The target is a bacterial DUF2283 domain-containing protein.

Target sequence: MKVVYDAEVDVLRILFSDAAIEESDEDRPGTILDYDVEGNIVGIEILDASKRMPNPRSIEHGMMSRVAYAG

Starting nanobody, numbered sequentially along its chain: QVQLVESGGGLVQAGGSLRLSCAASGRTDSIYRIGWFRQAPGKERDIVAAIFLRGDLAYYADSVKGRFTISRDNAKNTVYLQMNSLKPEDTAVYYCNADLRGANSNDFSYSWGQGTQVTVSS

The predicted pose of the binder on its target:
Amino acid sequence: MKVVYDAEVDVLRILFSDAAIEESDEDRPGTILDYDVEGNIVGIEILDASKRMPNPRSIEHGMMSRVAYAG
Amino acid sequence: QVQLVESGGGLVQAGGSLRLSCAASGRTDSIYRIGWFRQAPGKERDIVAAIFLRGDLAYYADSVKGRFTISRDNAKNTVYLQMNSLKPEDTAVYYCNADLRGANSNDFSYSWGQGTQVTVSS
Repeated sequence: MKVVYDAEVDVLRILFSDAAIEESDEDRPGTILDYDVEGNIVGIEILDASKRMPNPRSIEHGMMSRVAYAG
Repeated sequence: QVQLVESGGGLVQAGGSLRLSCAASGRTDSIYRIGWFRQAPGKERDIVAAIFLRGDLAYYADSVKGRFTISRDNAKNTVYLQMNSLKPEDTAVYYCNADLRGANSNDFSYSWGQGTQVTVSS
């Protein structure tokens, strides 16, 4: 998974795979979901990102594990 | 490797309409998305609208939603911005931008037009 903020166009990109994009849909205004030909998600793009989050240039990540998908 | 040429700007009274054109040439099959941005004097350049070329998805900034319509003519490799109900606040230089990569490229690449002036008088 790759996270990129592009200041030239103010877009935050979250990339899940290298597959070619077949289709894009808007989930909420400015949130774009990209899909491959099989319907798998390729990436997420947040347009106008600086207006939607306080600091798109700063990314914090971590892994939080809850023991169970006990369900 | 993609060239963009904007046209259609000008002086118009408030409440009027203009249609901007963005003609693309070169390796247009590499274009993922075309967007319109605008920059008023002393302000940052902001997105106005965008159209995704693998489908008909369009995005609009809140300030123009319902007044502006983005569309394309694939035969002419041209994207249009129809601007209705123009307000003095819409006065800016309007730039066309092409996003030249799919989501799976390591290199991010854009092409910008030279801009076209839109002036809305009150």

All structures and outcomes described here are computed predictions, with no experimental measurement behind them.

## Round 1: Y32H

Binder Y32, in CDR1, lies against target I21 and E45 and hydrogen-bonds to D34 and E45. With Y32H, the predicted interaction is essentially undisturbed, and the starting design remains the reference, the best design so far. Histidine retains the I21 contact and the E45 bond, which suggests that the D34 bond is dispensable.

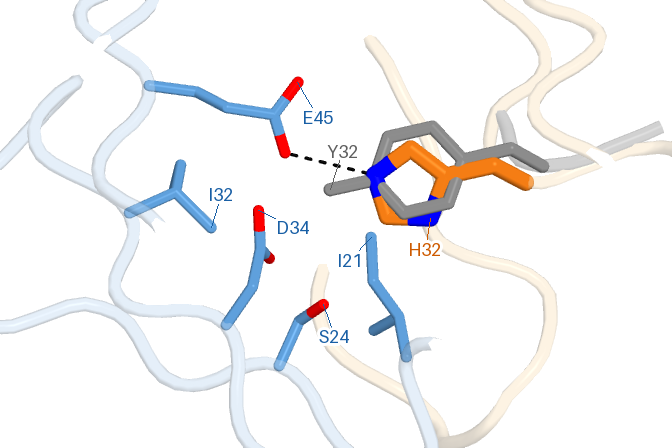
Y32H, with the old side chain in gray, the new one in orange, and target residues including I21, D34 and E45 in blue. In every panel, a dashed line is a polar contact in that particular model; the text goes by what most predictions agree on, which may be fewer bonds.

## Round 2: Y32S/N104S

Serine replaces both binder Y32 and N104, a CDR3 residue that grazes target D18. Applied to this binder, the pair is predicted to be detrimental to binding and is dropped. Neither serine holds a steady target contact. Losing the ring that reaches I21 and E45 is a plausible cause, although the two effects are not separated.

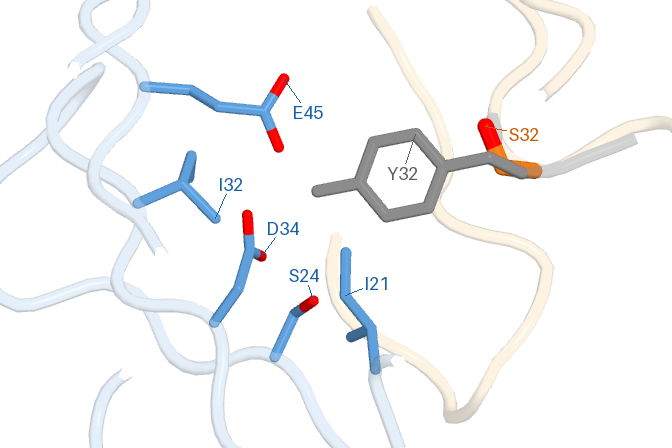
Y32S beside target I21, D34 and E45.

## Round 3: Y59I

Binder Y59, in CDR2, rests on target G30 and L47 and hydrogen-bonds to R52. With Y59I, the binder ends up with worse predicted binding, so tyrosine stays. Isoleucine touches target E26 and L47 but misses G30 and R52, while binder I47 and L57 lose target D48 and I32, respectively. A flat ring may fit this surface better than a branched side chain.

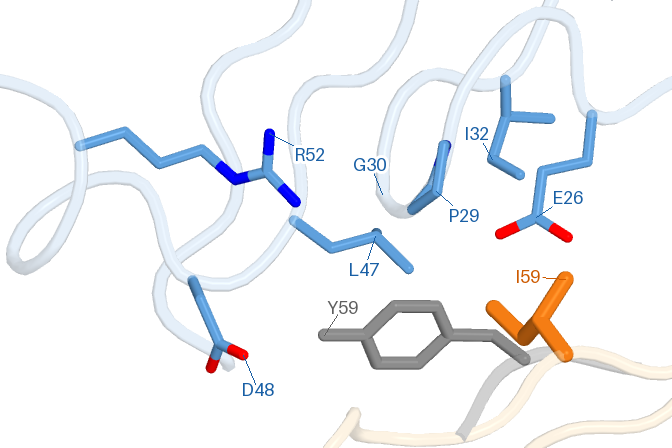
Y59I among target E26, G30, L47 and R52.

## Round 4: Y110N

Binder Y110, in CDR3, hydrogen-bonds to target D6 and R13 and covers D6, E8 and V9. As a variant of the reference, Y110N is a stronger predicted binder and is carried forward. Asparagine keeps the D6 bond and the E8 contact. Elsewhere, binder R54 gains a backbone hydrogen bond with target S24, while binder Y32 and R33 lose polar links to target E45. The smaller side chain may let the nanobody settle differently.

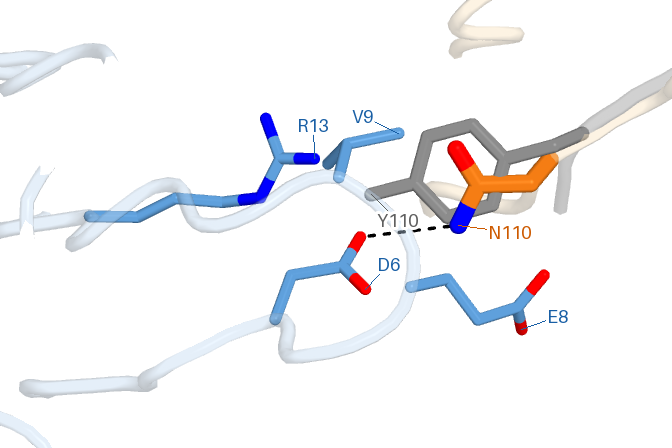
Y110N beside target D6, E8, V9 and R13.

## Round 5: L57E

Binder L57, in CDR2, contacts target D25, E26 and I32. L57E leaves the modelled interaction about as strong as before and is not adopted. Glutamate stays against D25 and E26 despite their like charges, but leaves I32, and binder Y59 loses its bond to target R52. The contacts do not explain this tolerance.

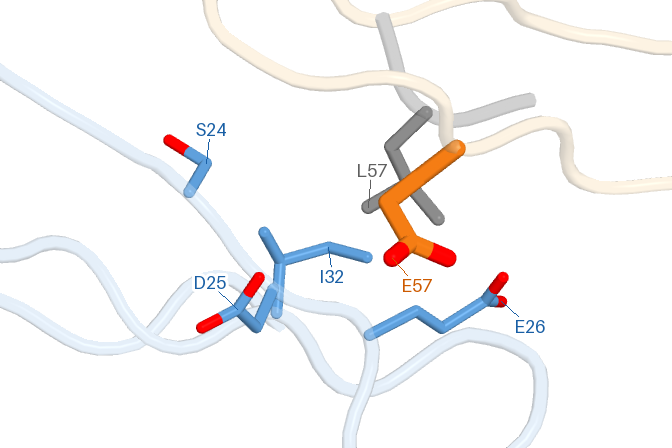
L57E near target S24, D25, E26 and I32.

## Round 6: Y32H/N104S

In the reference, binder Y32 touches target I21, D34 and E45, with a hydrogen bond to D34, and binder N104 rests on target D18. Y32H/N104S is predicted to benefit binding and joins Y110N in the new reference. H32 touches I21 and bonds to E45, S104 only brushes D18, and binder R54 gains a salt bridge to target E22. Y32H alone is neutral in round 1, but that background lacks Y110N, so neither replacement can be credited separately.

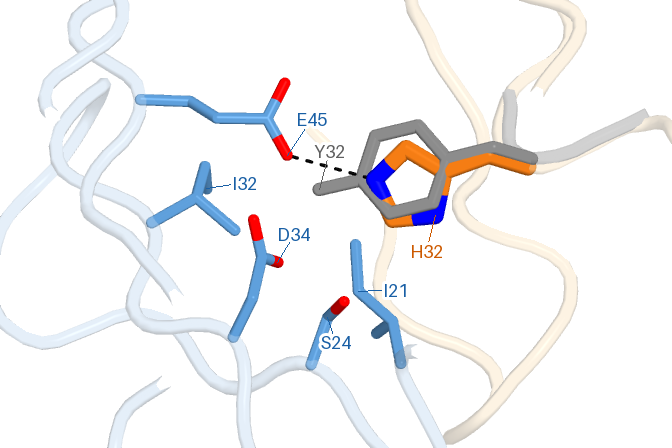
Y32H with target I21, S24, I32, D34 and E45.

## Round 7: S105P/N110T

Binder S105, in CDR3, touches target I21 and hydrogen-bonds to the backbone of S17, D18 and A19, while binder N110 bonds to target D6. With S105P/N110T, the binder is expected to bind worse, and the reference stands. P105 merely rests on D18, and T110 bonds to target E8 instead of D6. Proline lacks both a hydroxyl and a backbone NH, which probably explains its lost bonds, but either replacement could cause the decline.

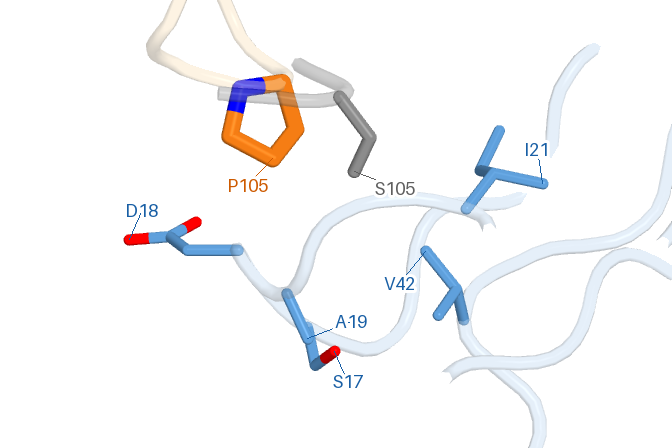
S105P beside target S17, D18, A19 and I21.

## Round 8: R54H/Y59H

Binder R54, in CDR2, forms a salt bridge with target E22, and binder Y59 contacts target G30, L47 and R52. The R54H/Y59H variant is computed to bind about as effectively as the reference, which is retained. H54 lies along target I21, E22 and E23, while H59 keeps L47 and bonds to target E26. The new contacts may offset those lost.

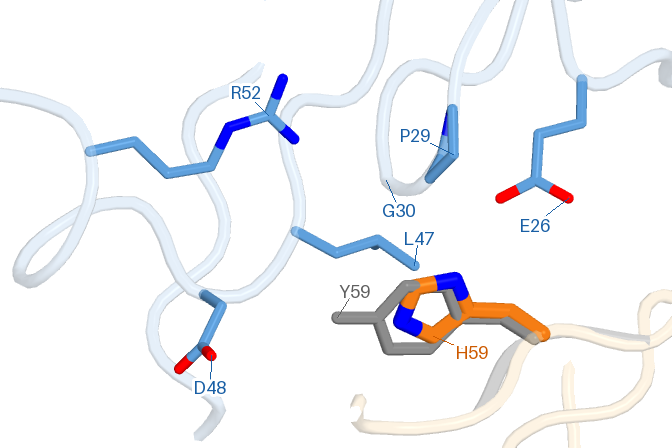
Y59H among target E26, G30, L47 and R52.

## Round 9: Y59D/S105P

These replacements alter the binder's ring at target G30 and L47 and its serine at the target's S17–A19 loop. Due to Y59D/S105P, the predicted interaction is undermined, and neither is kept. D59 touches L47 and bonds to the G30 backbone but sits near acidic target E26, while P105 again forfeits the loop hydrogen bonds. Repulsion and lost bonding may both contribute.

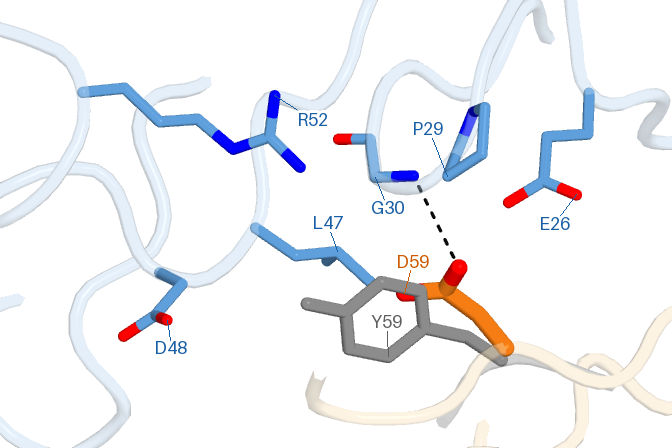
Y59D near target E26, G30, L47 and R52.

## Round 10: R33Q/F108P

Binder R33, in CDR1, sits near the like-charged target R13, and binder F108, in CDR3, lies against target V4 and R13. R33Q/F108P is predicted to be highly detrimental to binding and is discarded. Q33 grazes target E45, P108 touches target V4 and D6 but not R13, and binder S105 loses two loop bonds. Proline may distort CDR3 as well as removing an aromatic partner for R13, though R33Q may share the blame.

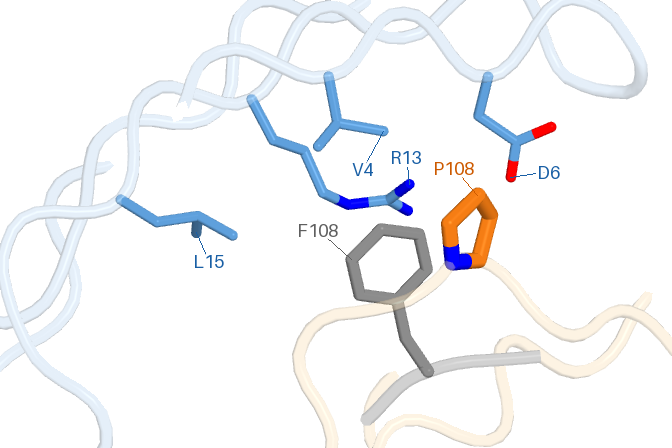
F108P beside target V4, D6, R13 and L15.

## Round 11: S104G

Binder S104 makes only glancing contact with target D18. With S104G, the binder ends up with poorer computed binding, so serine stays. Glycine still brushes D18, but binder S105 loses its bonds to target S17 and D18, and binder R101 loses a salt bridge to target E45. Added flexibility may loosen this stretch of CDR3.

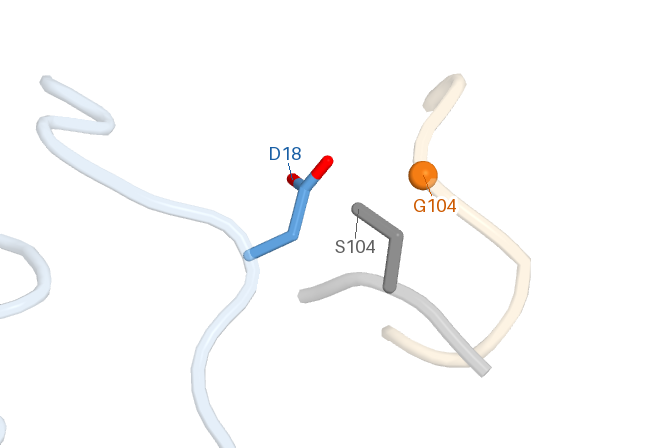
S104G near target D18, with the old binder overlaid on the new pose.

## Round 12: N110T

Binder N110, which bonds to target D6 and touches E8, is now replaced alone. The N110T variant is a weaker predicted binder than the reference and is set aside. Threonine again trades the D6 bond for one to E8. Asparagine's amide apparently reaches D6, which threonine misses, without the bulk of tyrosine.

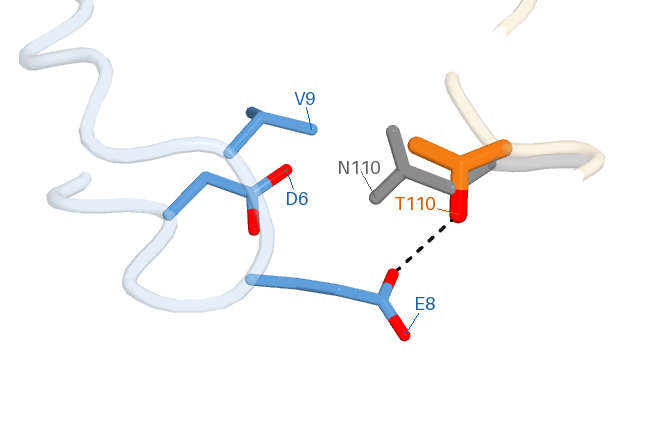
N110T beside target D6, E8 and V9.

## Round 13: R33V

This replacement removes the binder charge at position 33, close to target R13. Due to R33V, the modelled interaction is weakened, and arginine is retained. Valine makes no lasting target contact, and binder R54 exchanges its salt bridge with target E22 for a bond to the I21 backbone. Relieving repulsion ought to help, so the local contacts do not explain the result.

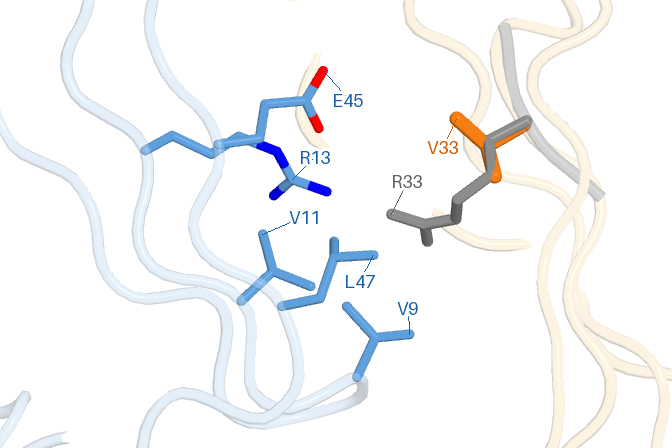
R33V among target V9, V11, R13, E45 and L47.

## Round 14: S105D

Binder S105 hydrogen-bonds along the target backbone from S17 to A19. S105D is predicted to harm binding and is not kept. Aspartate retains only the contact with target I21, and binder N106 loses target D18. A carboxylate cannot donate hydrogen bonds as a hydroxyl does, which likely makes it a poor partner for this loop.

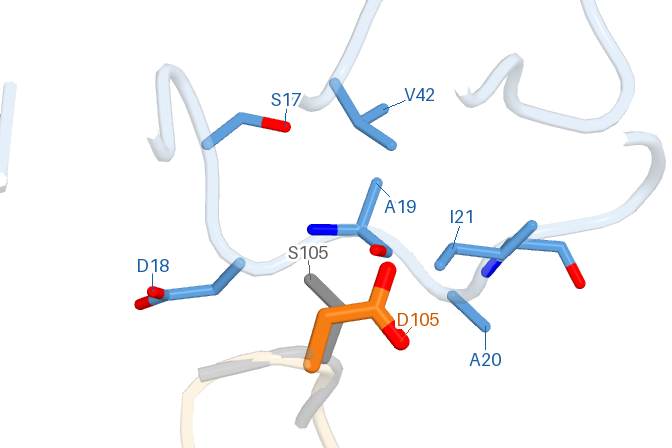
S105D beside target S17, D18, A19 and I21.

## Round 15: D99W

Binder D99, in CDR3, forms a salt bridge with target R13 but also lies near acidic E45. With D99W, the binder is expected to bind less well, leaving the reference unchanged. Tryptophan rests on R13 and bonds to target D6, while binder R101 loses its salt bridge to E45. The large ring may displace neighbouring side chains.

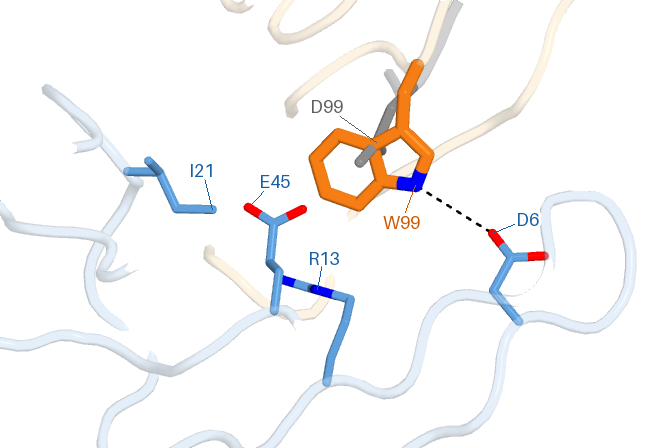
D99W among target D6, R13, I21 and E45.

## Round 16: R54A/D99T

Binder R54 and D99 form salt bridges with target E22 and R13, respectively. As a variant of the reference, R54A/D99T is a stronger predicted binder and takes its place. A54 nestles against target I21 and E23 and makes a backbone hydrogen bond with S24, while T99 only skims target V9 and R13. Binder R101 gains a bond to the target S17 backbone. Closer backbone approach and less repulsion from target E45 may outweigh the lost bridges, but the individual contributions are unresolved.

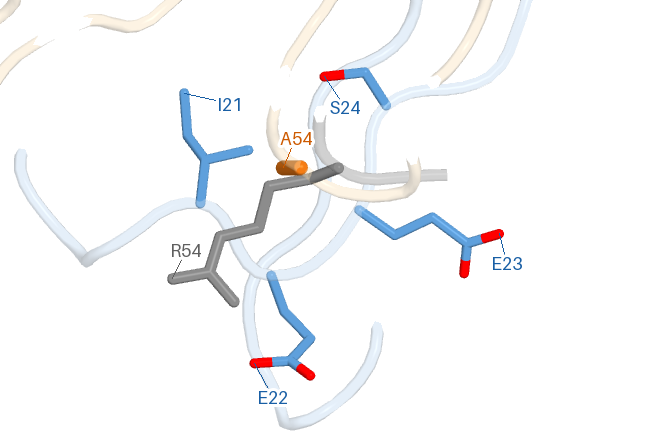
R54A beside target I21, E22, E23 and S24.

## Round 17: S105T

In this reference, binder S105 only grazes target D18. With S105T, the predicted interaction is largely undisturbed, and serine is retained. Threonine lightly touches target K2. The tolerance may reflect either the conserved hydroxyl or the reduced role of this position.

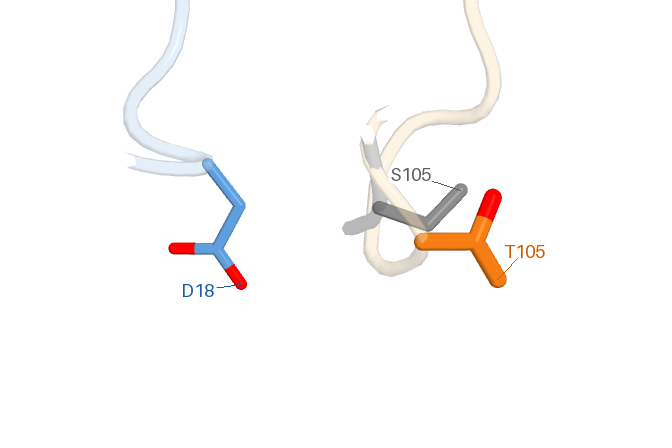
S105T near target D18.

## Round 18: H32N/A54Y

Binder H32 hydrogen-bonds to target E45, and binder A54 contacts target I21, E23 and the S24 backbone. H32N/A54Y is predicted to be severely detrimental to binding and is rejected. N32 scarcely reaches I21 and E45, while Y54 keeps I21 and E23 but loses the S24 bond. Binder R101 and N106 also lose bonds to target A19 and K2, respectively. Weakening two anchors together may unsettle the wider interface.

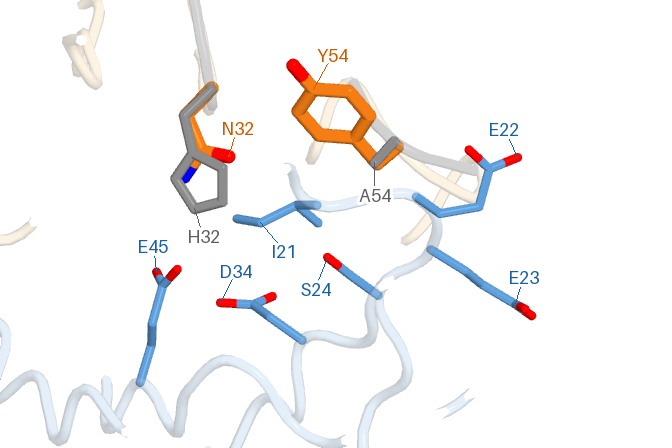
H32N/A54Y with target I21, E23, S24 and E45.

## The resulting design

The best design comes from round 16 and carries Y32H/R54A/D99T/N104S/Y110N. It is predicted to bind far better than the starting nanobody, and its interface is modelled with confidence.

Final sequence: QVQLVESGGGLVQAGGSLRLSCAASGRTDSIHRIGWFRQAPGKERDIVAAIFLAGDLAYYADSVKGRFTISRDNAKNTVYLQMNSLKPEDTAVYYCNATLRGASSNDFSNSWGQGTQVTVSS

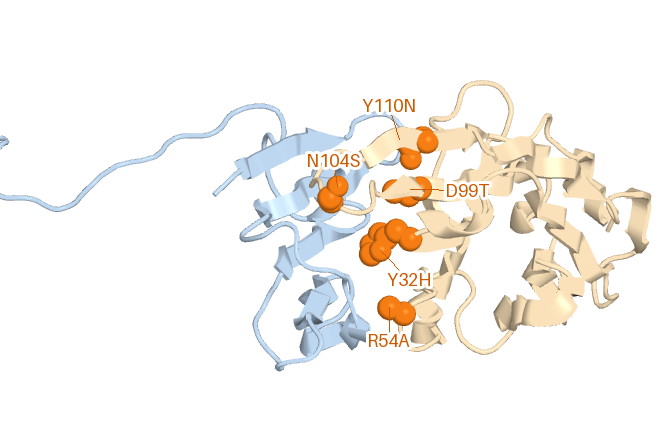
The final complex, with the target in pale blue, the binder in pale orange and side chains that differ from the start as orange spheres.

## What the predictions favor

In CDR1 and CDR2, the predictions favor a hydrogen-bonding ring at binder position 32, facing target E45, and a ring at 59, against target L47. Binder F52 and L57 cover target I32, although 57 tolerates glutamate. The framework also contributes in the model, with F37 and W112 on target V9 and D46 paired with target K51.

In CDR3, the favored design places asparagine at 110 to reach target D6, F108 against target R13 and L15, and R101 and N106 along the target backbone around S17. Although the target site is rich in acidic residues, small uncharged side chains at binder 54 and 99, introduced together, fare better than the salt-bridging originals.

The predictions argue against valine at binder position 33, isoleucine at 59, tryptophan at 99, glycine at 104, aspartate at 105 and threonine at 110. Short polar residues at 32, tyrosine at 54, aspartate at 59 and proline at 105 or 108 also appear unfavorable, though that evidence comes only from paired replacements.